Scientist: The binder, a nanobody, covers an acidic helix, a strand and a neighbouring hydrophobic patch on a nucleotidyltransferase domain-containing protein from Synechococcales.

The target is: MAALSTLGRIRQARHESWLADLRRKTEEVGQACVKQGIGIEQVLLFGSRARGDFDGHSDVDLIAVGTTQQDAEAVADALADAHLGDDLIAMSRESWQRKARASHPTWRATFSEAVPIFQRGS

The starting binder is: QVQLQESGGGLVQPGGSLRLSCAASGFKVRHRWMSWVRQAPGEGREWVSTIKRKGGETYYADSVEGRFTIARDNVKNTLYLLMDSLKSDDTAVYYCARLTEFKGHIEYEYWGQGTQVTVSS

The predicted pose of the binder on its target:
Amino acid sequence: MAALSTLGRIRQARHESWLADLRRKTEEVGQACVKQGIGIEQVLLFGSRARGDFDGHSDVDLIAVGTTQQDAEAVADALADAHLGDDLIAMSRESWQRKARASHPTWRATFSEAVPIFQRGS
Amino acid sequence: QVQLQESGGGLVQPGGSLRLSCAASGFKVRHRWMSWVRQAPGEGREWVSTIKRKGGETYYADSVEGRFTIARDNVKNTLYLLMDSLKSDDTAVYYCARLTEFKGHIEYEYWGQGTQVTVSS
């Protein structure tokens, strides 16, 4: 791995620790959703925090994917109740698949950088 | 089945007050950006007020600031617009909307049916 500056190494370590903490907390919410019969499929991080080019003031942007739109809404509410995510987008599986295949440049870039932080069955 | 249903409109004299309600189902209003938007006859839609999800910050159009208050009741899962010092220019259909913010763009995801407010001249 190429050497990083001292400040760069500190930022990388903080990001890795922050992401691990986010994954742990999101896993807890996801398992609670599963126990409640909510059709959670995945949760994804996007935006500057997914890219790793954030500072401490950057928003935490999450996408909640559920089997149905109703499931996705329930997942987003559960994440918000757990104080995860500043901006939450709720998508059904169908909506997620449709937007991921879209040619629109903004959505294409968003999906290419999205980082799964919970996946059903993991 | 996200749904928004407005109520509380009516006929009121200038200087009067009204409280509009927007009952939400399928999601918790405290977890979303919510807005009121109005449309007078023969005109385009005009943004009135927004309440942010996090922090609960509120924003108002210049034309209503100081007279209108956006609020929410998390127990009833209801958004409100408290309108004071009403003027004839406030006559419009008022819509409740849920928003999403994405890369600095605000998009209206869901709309209610609207409730008519009429301020007599």

Colleague: Every structure and binding outcome here is computed rather than measured. Numbering is sequential along each chain, with no antibody scheme. Each change is made in the parent, the best binder so far.

Scientist: Binder Glu101, in CDR3, sits near target Asp59 and Asp87. Is E101I an improvement?

Colleague: Yes, a predicted improvement, and it becomes the parent. Ile101 rests against target Asp87, and binder Phe102 gains target Trp107. Removing a repelling charge probably helps.

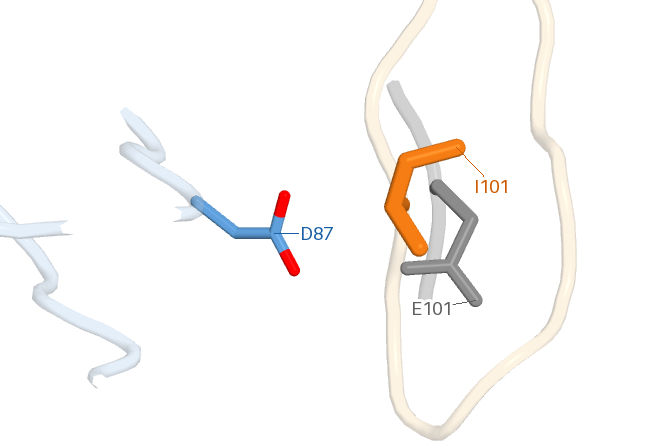
E101I beside target Asp87, with the old side chain gray, the new one orange and target residues blue. Here and below, any dashes link polar atoms that lie close in one sampled model; some don't hold up in repeat predictions, and the text doesn't count them.

Scientist: Binder Arg30 pairs with target Asp81, Phe102 lies against the target's Phe46 and Trp107 patch, and Tyr110 grazes target Glu73. Should R30Y, F102Y and Y110N go into affinity maturation?

Colleague: No, they are predicted to undermine binding severely. No reliable pose emerges, so neither the contacts nor the blame can be assigned.

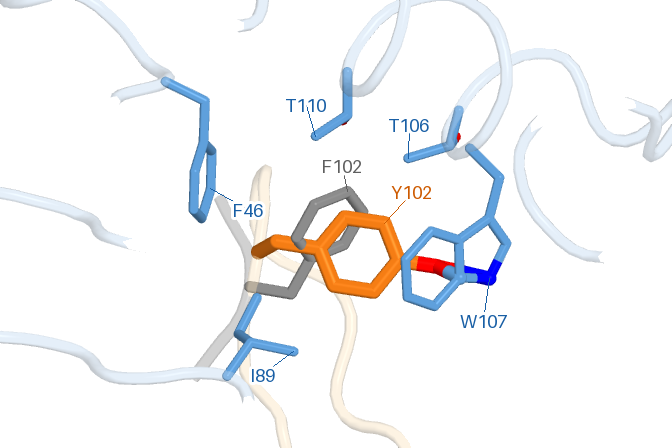
F102Y among target Phe46, Ile89, Thr106, Trp107 and Thr110.

Scientist: Binder Thr100 hardly reaches target Leu88 and Ile89. Would T100F strengthen the grip?

Colleague: Yes, modelled binding strengthens, and the change stays. Phe100 meets target Ile89 and Trp107, probably covering hydrophobic surface that threonine leaves open. Binder Trp33 also gains a hydrogen bond to target Asp87.

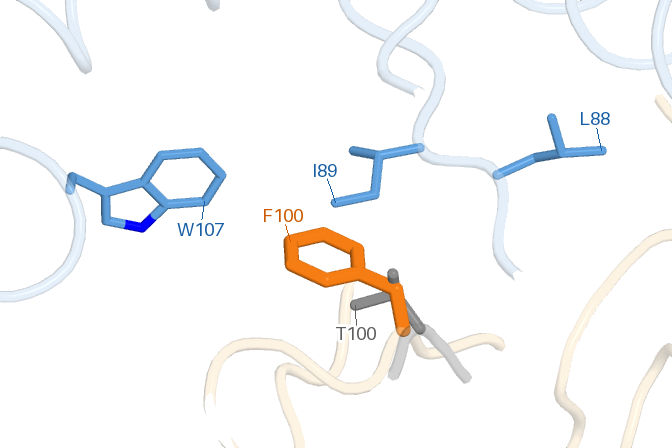
T100F with target Leu88, Ile89 and Trp107.

Scientist: Binder Gly26, in CDR1, skims target Glu73, while Phe102 touches target Phe46, Thr106, Trp107 and Thr110. Does G26A with F102L beat the parent?

Colleague: Yes, in the prediction, and both carry forward. Ala26 remains peripheral, Leu102 keeps those partners except Thr110, and binder Lys103 gains target Ala109. Leucine may fit better, but neither change is isolated.

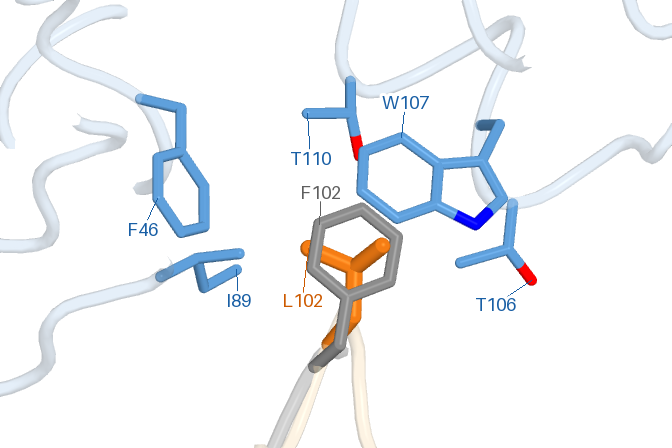
F102L among target Phe46, Thr106, Trp107 and Thr110.

Scientist: R30K and L102Q alter the salt bridge to target Asp81 and that leucine's packing. Should they go forward?

Colleague: No, predicted binding falls sharply. Lys30 scarcely reaches Asp81, and Gln102 keeps only target Phe46. A shorter cation and a polar group in a hydrophobic patch could both contribute.

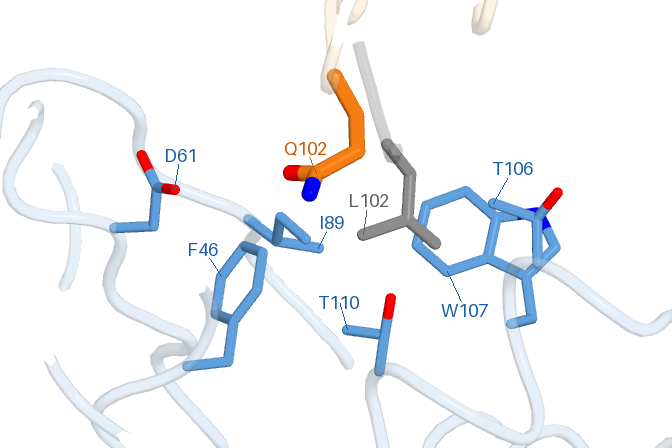
L102Q near target Phe46, Thr106 and Trp107.

Scientist: Would L102H alone tighten the hold on target Phe46, Thr106 and Trp107?

Colleague: No, the computed grip weakens. His102 keeps all three and hydrogen-bonds to target Thr110, while binder Lys103 loses target Ala109. The bond may not repay burying a polar ring.

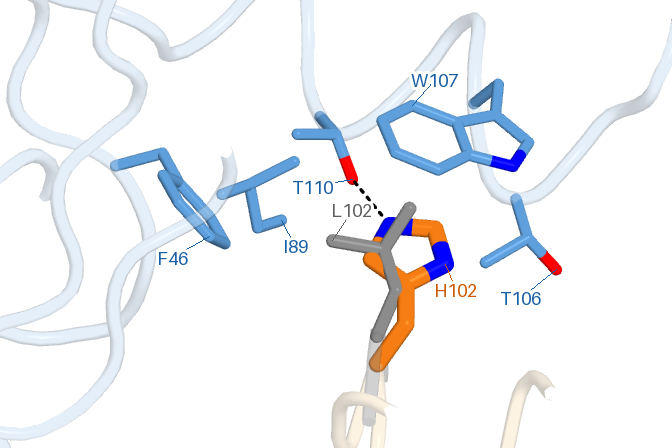
L102H with target Phe46, Thr106, Trp107 and Thr110.

Scientist: Binder His31 and Arg32 engage the target's acidic helix, and Phe100 covers target Ile89 and Trp107. Are H31F, R32K and F100D together an improvement?

Colleague: No, a large predicted step backward, with no dependable pose. Aspartate against hydrophobic surface is a plausible cause, but the three effects cannot be separated.

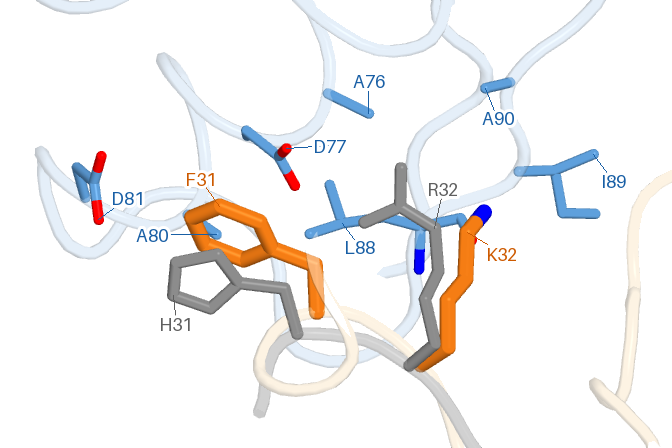
H31F and R32K, laid onto the parent's pose, near target Asp77, Ala80 and Asp81.

Scientist: Binder Lys103 pairs with target Glu113 and touches target Thr106 and Ala109. Does K103R belong in affinity maturation?

Colleague: It's optional; predicted binding seems unaffected, so the parent stays. Arginine keeps those contacts and the like charge near target Arg51, suggesting either cation serves.

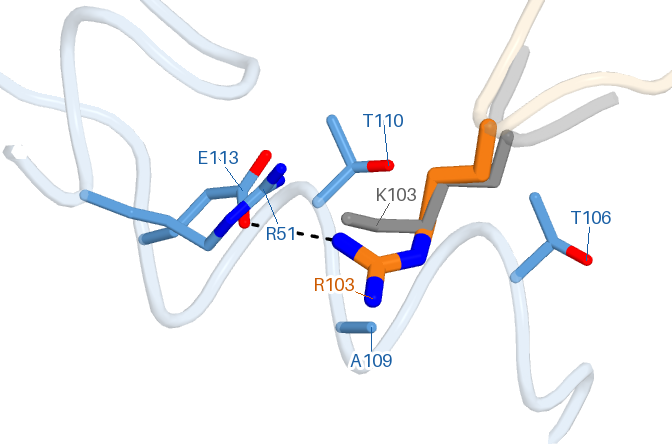
K103R with target Arg51, Thr106, Ala109 and Glu113.

Scientist: Binder Arg53, in CDR2, bonds to the target's Gly85 backbone and touches its Asp86 and Leu88. Phe100 covers target Ile89 and Trp107. Would R53Y with F100Y strengthen binding?

Colleague: No, it is expected to stay roughly level, and neither is kept. Tyr100 packs as before, while Tyr53 trades the backbone bond for contact with target Ala80. Gains and losses may cancel.

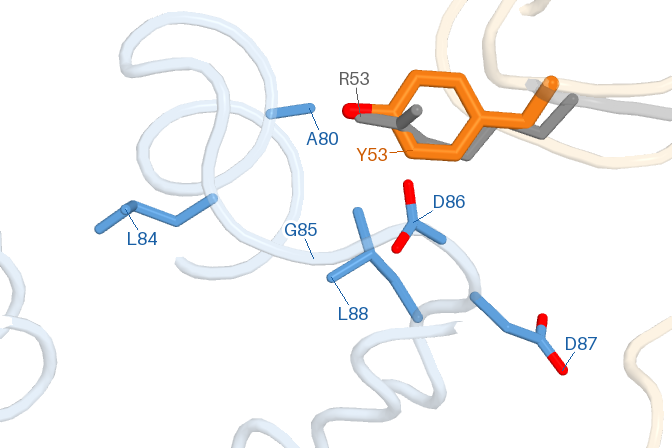
R53Y beside target Ala80, Gly85, Asp86 and Leu88.

Scientist: Binder His31 lies against target Asp77 and Ala80 and hydrogen-bonds to target Asp81. Is H31F alone an improvement?

Colleague: No, a predicted step backward. Phe31 touches all three but cannot make the hydrogen bond, which probably matters on such an acidic surface.

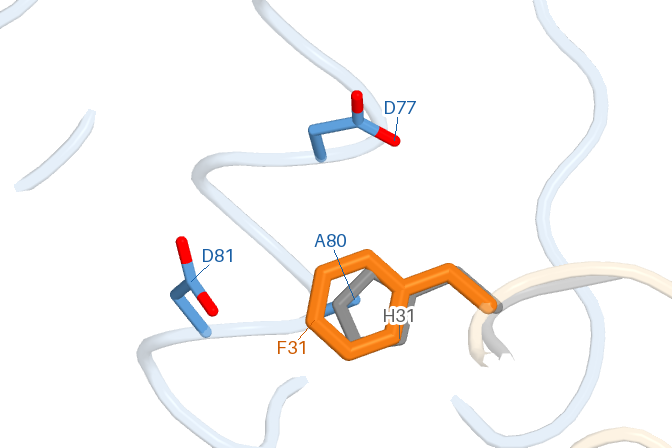
H31F against target Asp77, Ala80 and Asp81.

Scientist: Binder Trp33 bonds to target Asp87, Lys103 pairs with target Glu113, and Glu109 brushes target Ala90. Should W33H, K103R and E109D go forward?

Colleague: Yes, they seem to boost modelled binding, and this variant becomes the parent. His33 and Arg103 preserve their interactions, while Asp109 has no lasting contact. Binder His31 and the Ile101 backbone gain hydrogen bonds to target Asp77 and Asp87 respectively, though binder Lys28 and Arg32 lose bonds to Asp77. K103R was neutral alone, which points to the other changes or the combination.

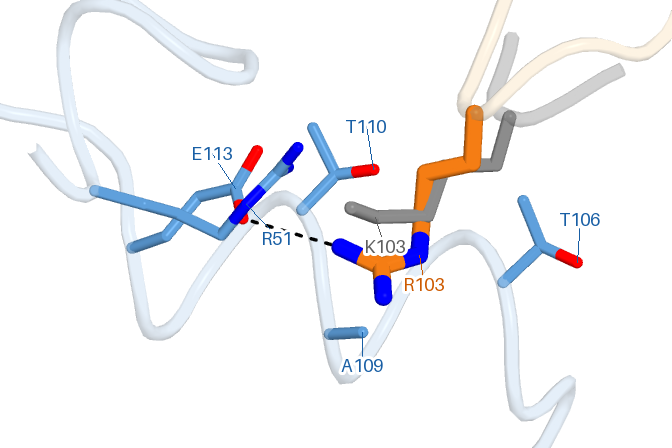
K103R near target Arg51, Thr106, Ala109 and Glu113.

Scientist: Binder Phe100 covers target Ile89 and Trp107, and Ile101 has that backbone bond. Would F100I with I101E strengthen the grip?

Colleague: No, computed binding stays about where it was, as does the parent. Ile100 keeps both partners, and Glu101 puts a like charge near target Asp87 again. New CDR1 contacts with the acidic helix may compensate.

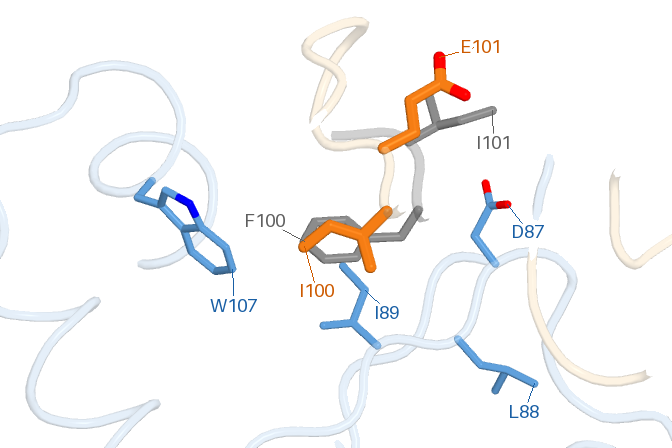
F100I and I101E with target Asp87, Ile89 and Trp107.

Scientist: Binder Phe27 grazes target Glu73 and Asp77, and Arg32 pairs with Glu73. Does F27R with R32N improve on the parent?

Colleague: No, it is predicted to be far worse. Arg27 forms salt bridges with both acids, but Asn32 disengages and binder Lys28 loses Asp77. Apparently, moving the charge cannot replace Arg32, though losing Phe27 might also unsettle the loop.

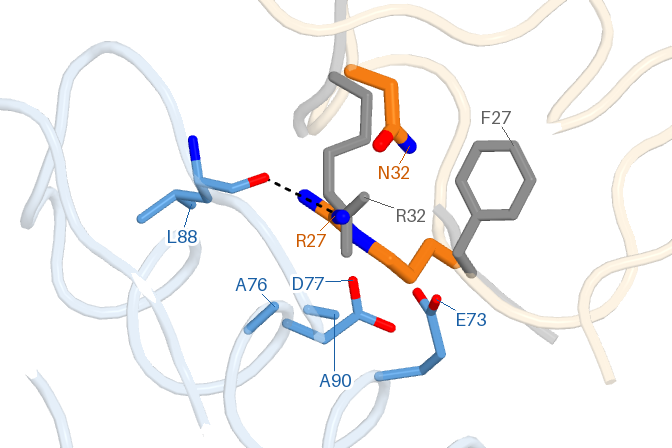
F27R and R32N near target Glu73 and Asp77.

Scientist: Binder Arg53 now touches target Ala80 and Leu88 and bonds to the target's Gly85 backbone. Should R53W enter affinity maturation?

Colleague: It's optional; predicted binding is similar, and arginine stays. Trp53 contacts target Ala80 and Asp86 and bonds to the latter's backbone, seemingly an even exchange.

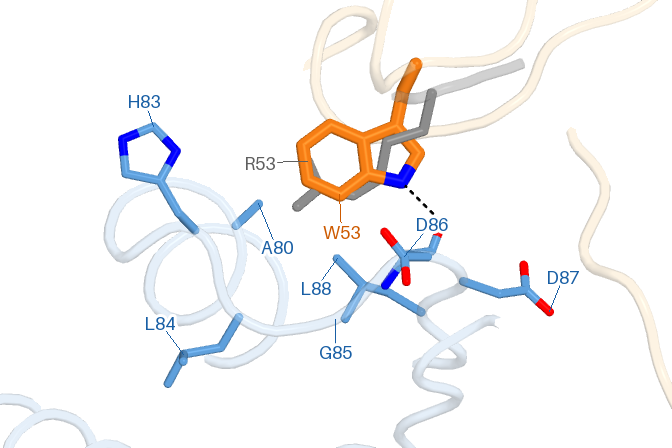
R53W beside target Ala80, Gly85, Asp86 and Leu88.

Scientist: Binder Arg98, in CDR3, forms a salt bridge with target Glu73. Would R98Y strengthen the hold?

Colleague: No, the modelled hold weakens. Tyr98 hydrogen-bonds to Glu73, and the binder's N-terminus picks up target Gln69 and Gln70. Those neutral contacts probably cannot replace the charge pair.

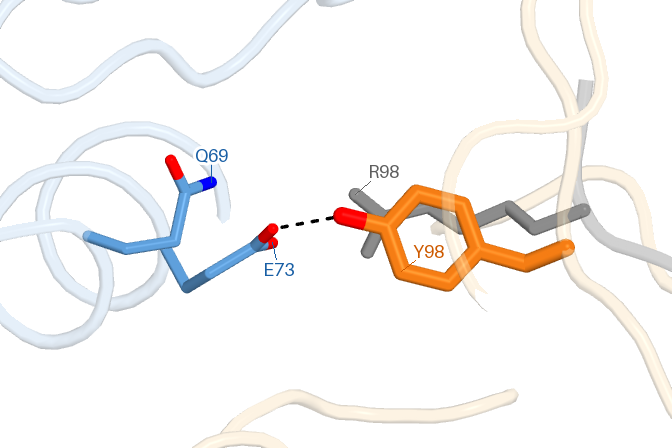
R98Y with target Gln69 and Glu73.

Scientist: Binder Arg53 and Ile101 bond to target Gly85 and Asp87 respectively, and Tyr110 skims target Gln69 and Glu73. Is R53W with I101V and Y110P an improvement?

Colleague: No, a predicted setback. Trp53 again meets target Ala80 and Asp86, but Val101 and Pro110 make no stable contact. Since R53W alone was neutral, I suspect those two, perhaps through an altered CDR3 shape.

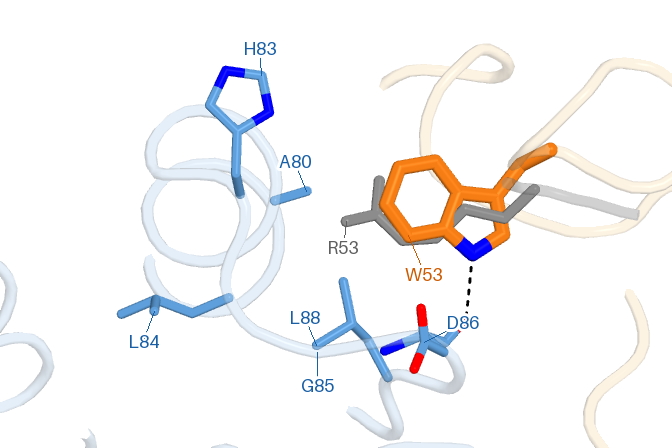
R53W near target Ala80, Gly85 and Asp86.

Scientist: Binder Arg32 pairs with target Glu73, and Phe100 covers target Ile89 and Trp107. Should R32Y and F100Y go forward?

Colleague: No, they seem to undermine computed binding. Tyr100 retains its packing, while Tyr32 offers Glu73 only a hydrogen bond. The lost charge is the likelier cause.

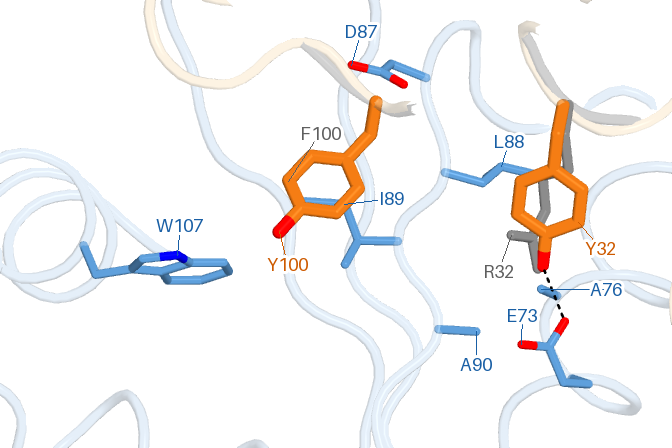
R32Y and F100Y with target Glu73, Ile89 and Trp107.

Scientist: Would R32F alone, replacing that partner of target Glu73, strengthen the grip?

Colleague: No, the predicted grip weakens. Phe32 contacts target Leu88 instead, and binder Lys28 loses target Asp77. This again suggests that the salt bridge matters.

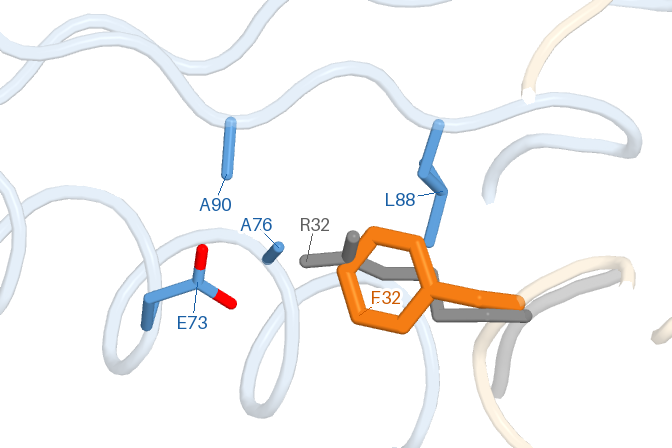
R32F near target Glu73 and Leu88.

Scientist: Which design comes out best overall?

Colleague: The one carrying G26A, W33H, T100F, E101I, F102L, K103R and E109D. It is predicted to bind far better than the start, with a confidently modelled interface.

Its sequence is: QVQLQESGGGLVQPGGSLRLSCAASAFKVRHRHMSWVRQAPGEGREWVSTIKRKGGETYYADSVEGRFTIARDNVKNTLYLLMDSLKSDDTAVYYCARLFILRGHIEYDYWGQGTQVTVSS

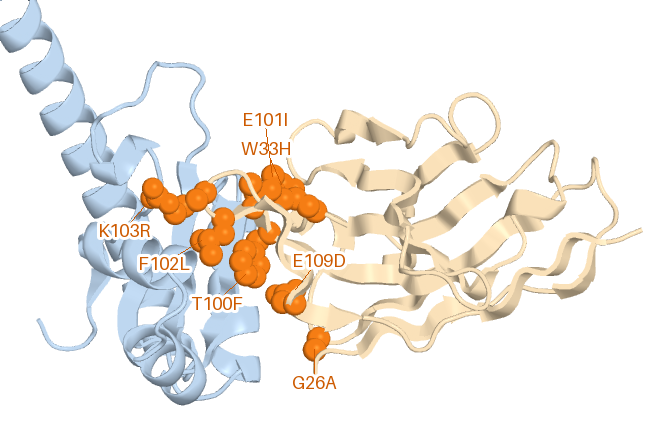
The final complex, with the target pale blue, the binder pale orange and side chains that differ from the start as orange spheres.

Scientist: So what does this target want from a binder?

Colleague: Along its acidic surface, the predictions favor cations and hydrogen-bond donors. Binder Arg32 and Arg98 pair with target Glu73, Lys28 and Arg30 with target Asp81, and Lys54 with target Asp86. Binder His31 bonds to target Asp77 and Asp81, and His33 to target Asp87.

At the target's Phe46, Ile89 and Trp107 patch, they favor hydrophobic side chains such as binder Phe100 and Leu102. Isoleucine suits binder position 101, and either lysine or arginine at 103 reaches target Glu113. Binder position 53 tolerates arginine or a large aromatic.

They argue against neutral replacements for binder Arg32 or Arg98, phenylalanine at 31 and polar side chains at 102, even when a substitute gains a contact of its own.